# Substitutions in a minibinder against anthranilate synthase component 2

The target was anthranilate synthase component 2.

Target sequence: MLLMIDNYDSFTYNLVQYFGELKAEVKVVRNDELSVEQIEALAPERIVLSPGPCTPNEAGVSLAVIERFAGKLPLLGVCLGHQSIGQAFGGEVVRARQVMHGKTSPIHHKDLGVFAGLANPLTVTRYHSLVVKRESLPECLEVTAWTQHADGSLDEIMGVRHKTLNVEGVQFHPESILTEQGHELLANFLRQQGGVRGEGN

Starting binder sequence: DEEELRRAEREWEAMYQYNKNWAEGNTPFPLSEEERLESAKEALKFYEEFAKKFGLDEEEVEKAVEEFKRRFIN

Backbone model:
Amino acid sequence: MLLMIDNYDSFTYNLVQYFGELKAEVKVVRNDELSVEQIEALAPERIVLSPGPCTPNEAGVSLAVIERFAGKLPLLGVCLGHQSIGQAFGGEVVRARQVMHGKTSPIHHKDLGVFAGLANPLTVTRYHSLVVKRESLPECLEVTAWTQHADGSLDEIMGVRHKTLNVEGVQFHPESILTEQGHELLANFLRQQGGVRGEGN
Amino acid sequence: DEEELRRAEREWEAMYQYNKNWAEGNTPFPLSEEERLESAKEALKFYEEFAKKFGLDEEEVEKAVEEFKRRFIN
């Protein structure tokens, strides 16, 4: 069973639908509906943290869930969930250089984790006013995807993963119809097993 | 097809909700008027393209466009 932590976002249902089309068994709980202990009692195989309108500090149990389950099962954070992962490991969430309101961007990626086998660059949809500050990224996380400035230098982080644990985040929305290969990205997440990443991922 | 239409409708609903949140100040920080207007115009552009692609009723589209502009642009 895949547990979706809903941060009260309208895109959560698109994300649930995408996982359902991939034949995942999805249970949805809101970020203030269950305690971490109650979530543990559900014995989920994996957890997804949804987008949301707030900061990680207002995302209910999201930070506590990351702290409790990182290294025990696969975690994926989308948009606010990605920011919550960055913050839980010591990164800083700050105002984006440019607020994105349903615009697409080409992103570059390392062909790692959820990006394995996807087009590069990949066109993705962004709905965010916050990002994980590049310079604050903790040593245990690595950048897996990014936007570029016109000169090709890294602009904003668009994906991260833990260097050894099955913990990943994406700043964009794989569940948007304007995002390329959203289903393939989520299928890559569903192939991850356990809390610690196998070699060659 | 019908599934593509349903996905486009859900995308529009999400864009509508984001614009409502930003107009009402339900954001991590205050947005400038320029940022809010840009968001509203992008959402409206999406809706007009979606309506054309799926052949939605022109009178209903015009009414929806006018209501959206009144609420989020004007």

All structures and effects on binding described here came from computation rather than measurement.

## 1. F29P

The first step placed proline at F29, a binder loop residue that lay against target R95, V99, S129 and L130. Predicted binding was weaker, and the starting design remained the parent. The variant could not be placed reliably on the target, so its contacts were unknown. Losing the aromatic ring or constraining the loop backbone may have been responsible.

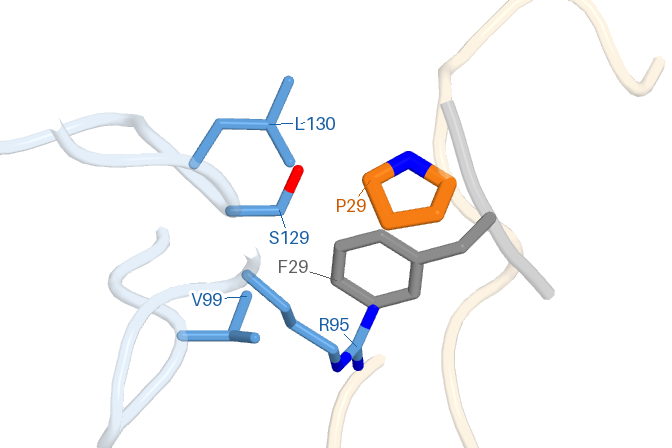
F29P with target R95, V99, S129 and L130, showing the old side chain in gray, the new one in orange and target residues in blue. In every panel, a dashed line is a polar contact in that particular model; a bond that most other predictions lack is treated as absent in the text.

## 2. K45E

K45E reversed a charge in binder helix 2, where the lysine had no persistent target contact. Predicted affinity increased greatly, and the variant became the parent. E45 also lacked a steady partner, but elsewhere binder E4 reached target I177, binder R10 met target Y13, and binder Y18 hydrogen-bonded to the backbone of target M100. Binder R7 and E11 stopped resting against target I177, and binder P28 left target C54. The benefit was presumably indirect, perhaps electrostatic.

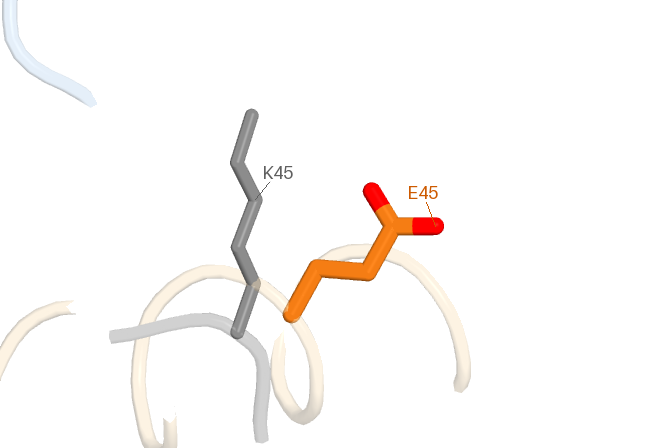
K45E, with the old binder superimposed on the new pose and no target residue near enough to draw.

## 3. F29Y

F29Y added a hydroxyl to the binder ring that touched target R95, V99, S129 and L130. The substitution was predicted to diminish binding sharply and was discarded. Y29 retained only R95 and L130. Binder Y18 also lost its hydrogen bond to target M100 and its contact with target H101, while binder E4 left target I177. In this parent, accommodating the hydroxyl may have disturbed both the loop and helix 1.

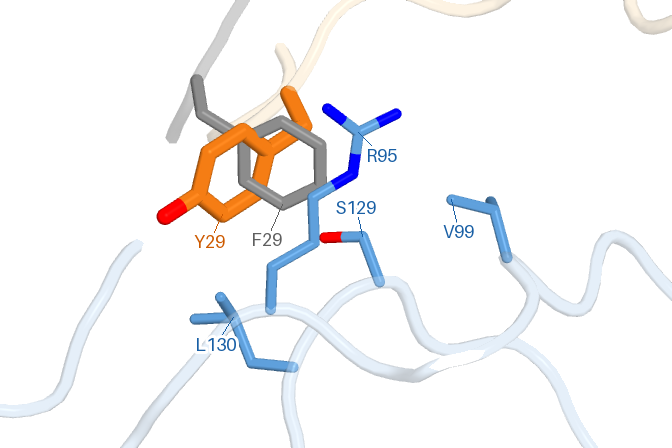
F29Y beside target R95, V99, S129 and L130.

## 4. E42K

Binder E42, which leaned on target H101 from helix 2, was changed to lysine. Predicted binding was much weaker, so the parent was kept. K42 only grazed target G102 and K103, and the binder shifted. Its Y18 hydrogen-bonded to target D9 instead of M100, its E11 gained contact with target F11 and I177, and its E4 and R10 lost target I177 and Y13, respectively. Repulsion between the new lysine and target K103 was a plausible cause.

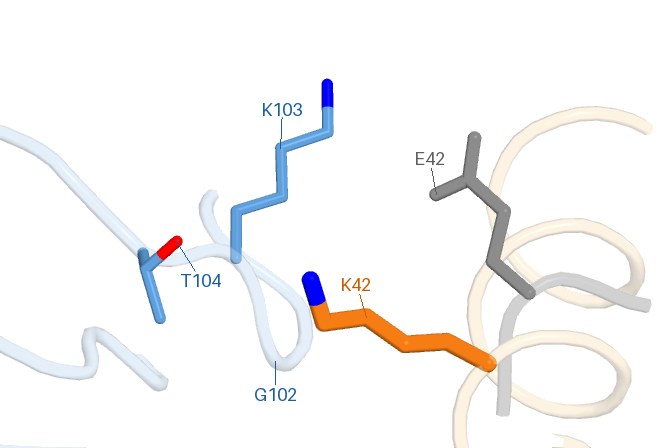
E42K near target G102, K103 and T104, with the old binder overlaid on the new pose.

## 5. F29Q

Glutamine replaced binder F29, whose ring spanned target R95, V99, S129 and L130. Predicted affinity decreased, and the substitution was dropped. Q29 touched only R95, although binder N19 gained a hydrogen bond to target H101. A flexible, polar amide probably could not cover the valine and leucine of this patch as a ring did.

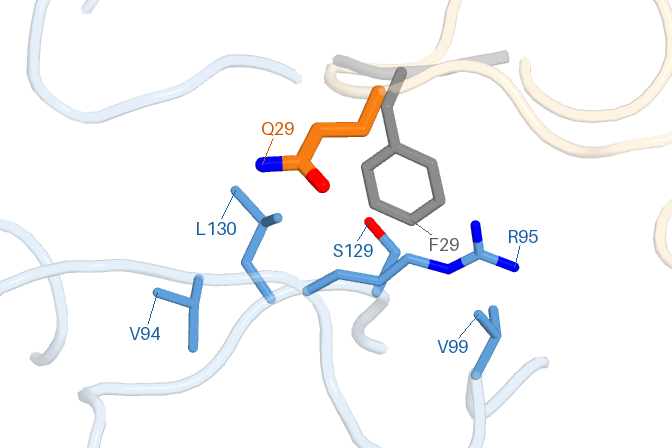
F29Q with target V94, R95, V99, S129 and L130.

## 6. A8L

A8L enlarged a residue in binder helix 1 that had only brushed target I177. Predicted binding was weaker, leaving the parent unchanged. L8 made fuller contact with I177, but binder E4 lost its own contact with that residue. The leucine may have exchanged one interaction for another, though the contacts did not clearly explain the net loss.

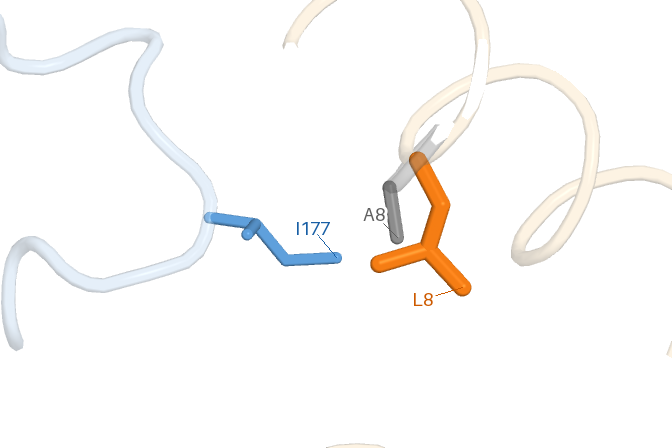
A8L next to target I177.

## 7. Y47M

Methionine replaced Y47, a residue of binder helix 2 with no sustained target contact. This was predicted to boost binding, and K45E/Y47M became the parent. M47 made no sustained contact either, but binder N19 formed a hydrogen bond to target H101. The flexible, nonpolar methionine may have let the binder helices settle differently. The same residues had bonded in the weaker F29Q variant, so that bond alone did not guarantee a gain.

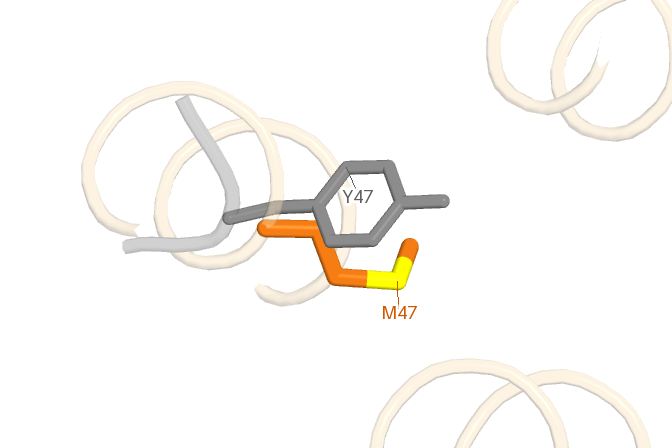
Y47M, with no target residue close enough to be shown.

## 8. R7S

R7 in binder helix 1, which formed a salt bridge with target E21, was shortened to serine. Predicted affinity was essentially unchanged, and the parent kept R7. S7 lacked the bridge and only skimmed target I177. The ion pair apparently contributed little, as is common where water competes for charged groups.

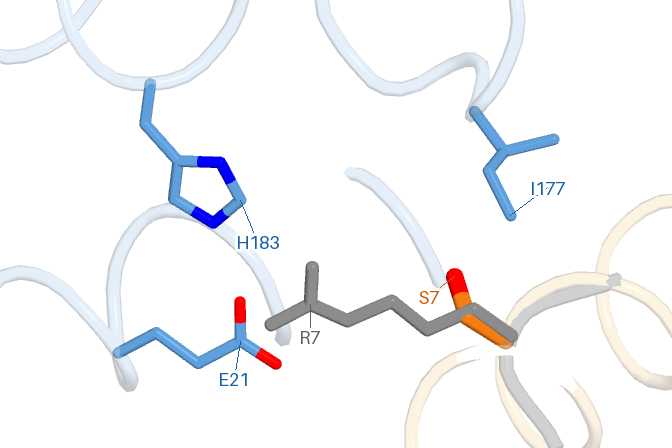
R7S with target E21, I177 and H183.

## 9. S39D/F46I

This step combined two substitutions in binder helix 2. S39 had touched and hydrogen-bonded to target H101, while F46 had rested on target G102 and K103. Predicted binding was stronger, and both were carried forward.

D39 stayed against H101 without the hydrogen bond, and I46 reached H101 as well as G102 and K103. Binder N19 also settled against target H101, whereas binder E4 lost target I177. A closer fit around the histidine may have accounted for the gain, but neither substitution was tested alone.

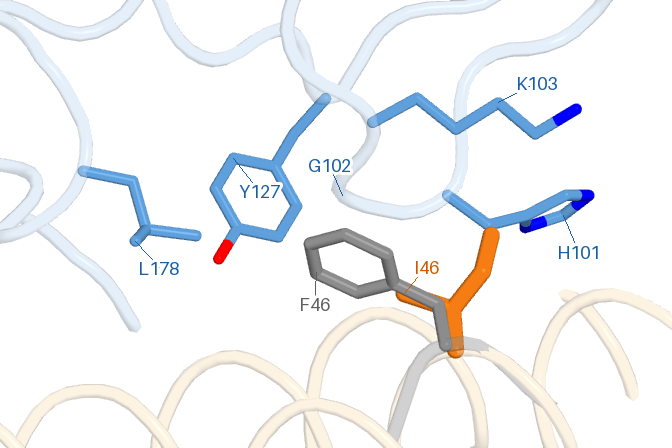
F46I among target H101, G102, K103, Y127 and L178.

## 10. W22F

W22F reduced the size of an aromatic side chain in binder helix 1 that covered target V99, H101 and S129. Predicted binding stayed about the same, and the substitution was not adopted. F22 reached the same residues, suggesting that a single ring could serve this surface.

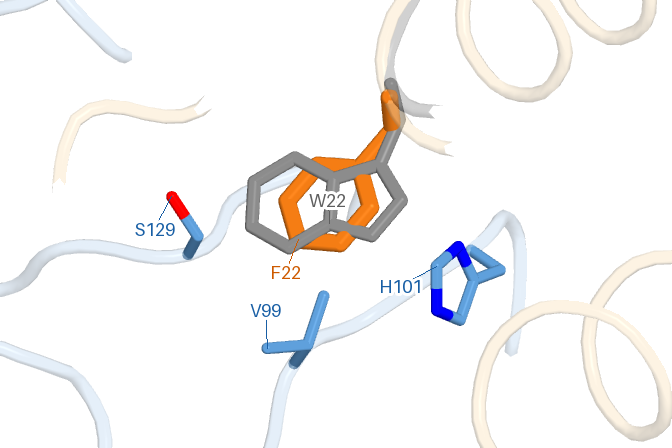
W22F against target V99, H101 and S129.

## 11. D39N/A43S

Binder D39 and A43, both in contact with target H101, became asparagine and serine. The pair made no appreciable difference to predicted affinity, and the parent was retained. Both new residues still touched H101, and N39 added a hydrogen bond to it. A negative charge at binder position 39 thus seemed dispensable, although opposing effects of the two substitutions could not be excluded.

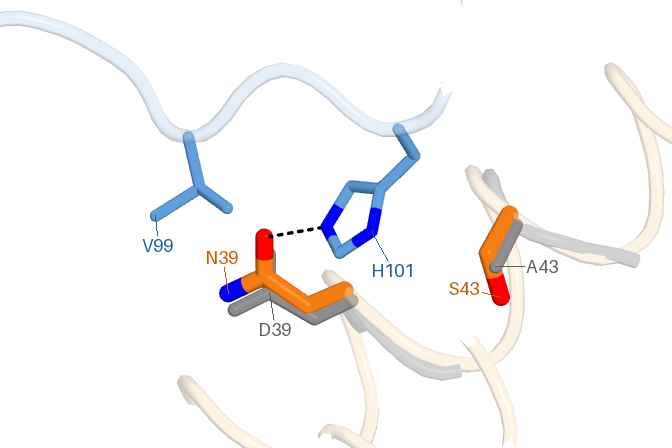
D39N/A43S near target V99 and H101.

## 12. E4K/F50M

E4K/F50M altered binder helices 1 and 2. E4 had been in marginal contact with target I177, and F50 had lain against target I177 and L178. Predicted binding was comparable to that of the parent, which stayed in place. K4 and M50 each made only glancing contact with I177. Either the contacts of the phenylalanine added little, or the charge reversal offset their loss.

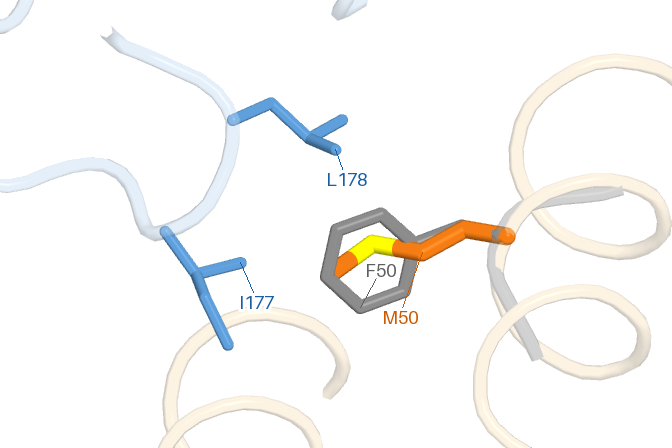
F50M beside target I177 and L178.

## 13. F29Y

F29Y was tested again, now in a parent that also carried S39D/F46I/Y47M and whose F29 touched target R95, S129 and L130. This time predicted affinity hardly moved, and phenylalanine was kept. Y29 preserved all of those contacts. Unlike in step 3, the ring had no steady contact with target V99 to lose, so a somewhat different seating of the loop may have left room for the hydroxyl.

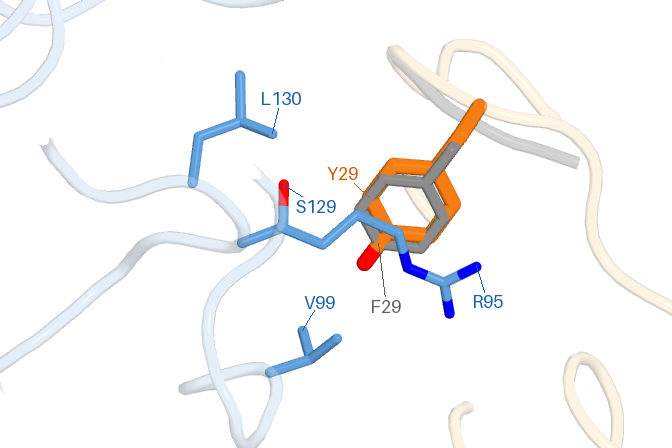
F29Y with target R95, V99, S129 and L130.

## 14. W22V

Valine replaced binder W22, removing the indole that sat on target V99, H101 and S129. Predicted binding was little altered, and the parent was unchanged. V22 scarcely reached V99 and H101, while binder E42 gained contact with target H101. That contact may have compensated, or the tryptophan may have mattered less than its size suggested.

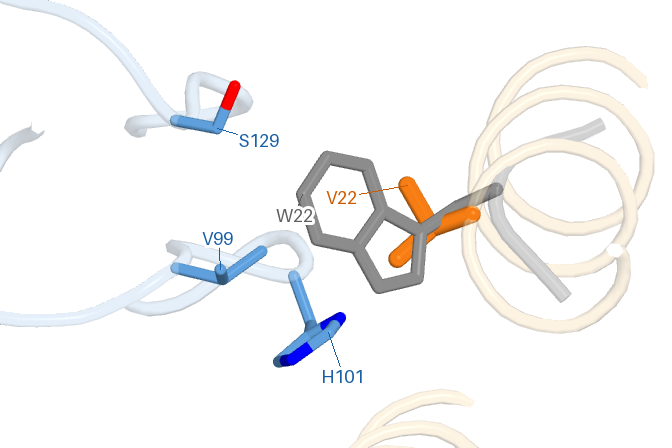
W22V near target V99, H101 and S129.

## 15. A14Q

A14Q lengthened a residue in binder helix 1 that touched target S10 and F11 and hydrogen-bonded to S10 through its own backbone. Predicted affinity remained similar, so alanine stayed. Q14 kept both neighbours and hydrogen-bonded to target N14 and the backbone of target S10. Target F11 gained contact with binder E11 but lost binder Y18. The new bonds may only have repaid the cost of ordering and desolvating the glutamine.

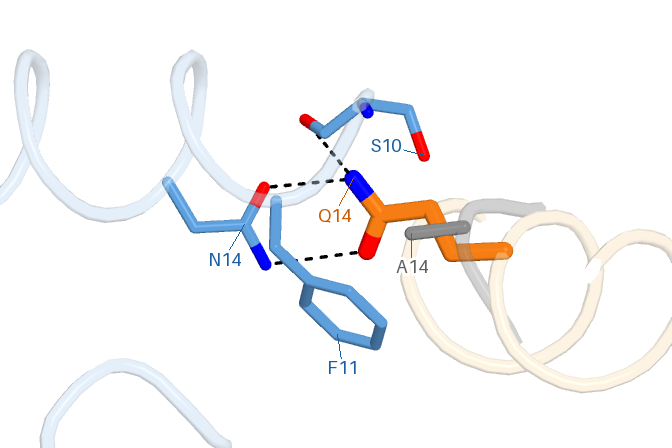
A14Q with target S10, F11 and N14.

## 16. K53V

K53 in binder helix 2, which lay alongside target L178, was changed to valine. No clear change in binding was predicted, and the variant was set aside. V53 had no lasting target contact, implying that the contact made by the longer lysine was worth little.

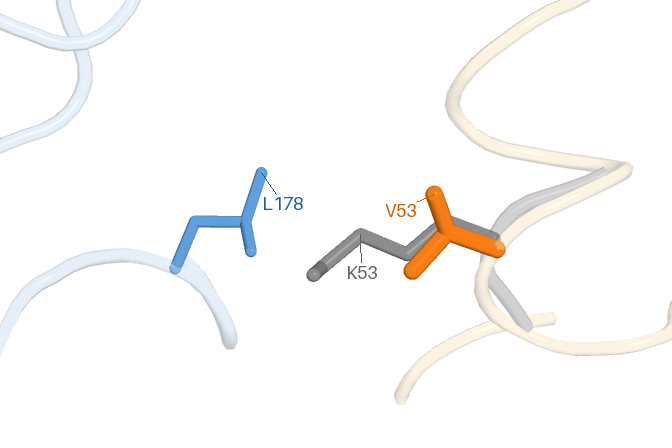
K53V near target L178.

## 17. K53T

The same binder lysine, still touching target L178 in the parent, was replaced by threonine. Predicted affinity again held level, and K53 was retained. Like valine, threonine made no steady contact with the target. The similar results for nonpolar and polar residues of like shape suggested a permissive position.

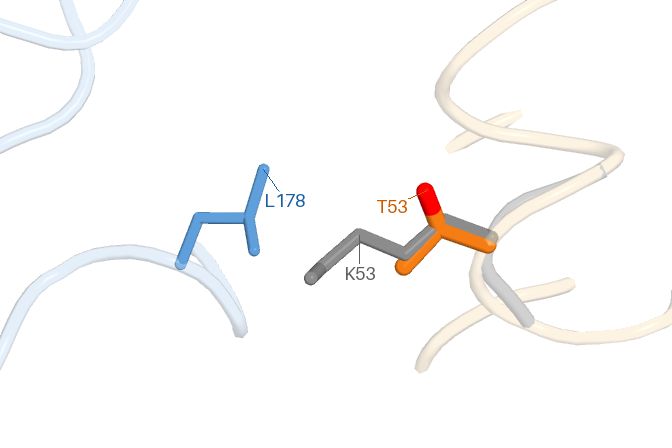
K53T near target L178.

## 18. E3S

E3S removed a negative charge in binder helix 1 that sat close to the likewise negative target E21. Predicted binding was about as strong as before, and the substitution was not kept. S3 had no persistent target partner. Any repulsion at this end of the helix was probably weak, perhaps because solvent screened it.

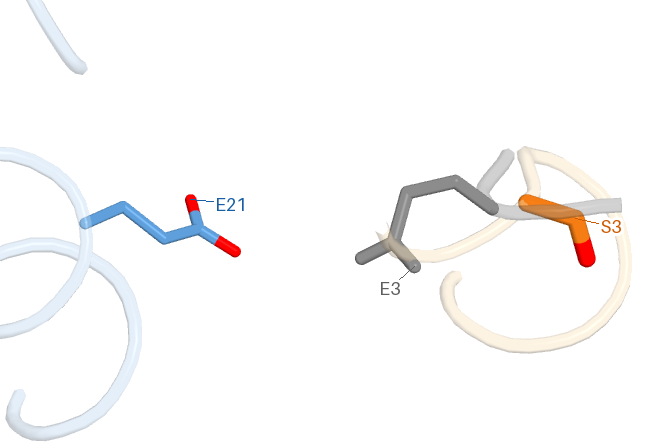
E3S with target E21.

## Final design and target preferences

The best design carried S39D/K45E/F46I/Y47M. Its predicted binding was much stronger than that of the starting design, and its interface was modelled with confidence.

Final binder sequence: DEEELRRAEREWEAMYQYNKNWAEGNTPFPLSEEERLEDAKEALEIMEEFAKKFGLDEEEVEKAVEEFKRRFIN

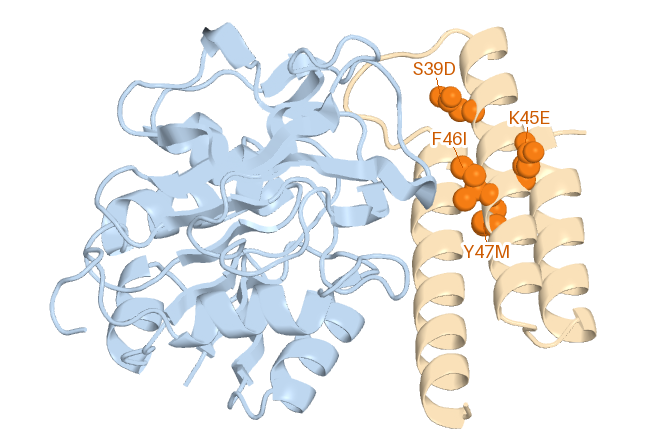
The whole final complex, with the target in pale blue, the binder in pale orange and the S39D/K45E/F46I/Y47M side chains as orange spheres.

The predictions favored a binder that surrounded target H101, here with binder N19, W22, D39, A43 and I46. Aspartate at binder position 39 and isoleucine at 46 helped as a pair. Glutamate at 45 and methionine at 47 each helped without steady target contact, so positions outside the interface also mattered. Binder position 29 was best served by an aromatic ring against target R95, S129 and L130, most dependably phenylalanine. Position 42 favored glutamate over lysine, and in the final model it formed a salt bridge with target K103.

Helix 1 supplied further contacts through residues that were never varied. The carboxylate-bearing binder E11 hydrogen-bonded to target Y127, S176 and the I177 backbone. Binder Y18 lay against target F11 and Y127 and hydrogen-bonded to the backbone of target M100 and H128.

In the binder, the predictions disfavored lysine at 42, proline or glutamine at 29, and leucine in place of the small alanine at 8, while tolerance of tyrosine at 29 depended on the parent. The substitutions tried at binder positions 3, 7, 14, 22 and 53 were roughly neutral, indicating that adding a hydrogen bond or removing a like charge was not by itself enough to raise predicted affinity.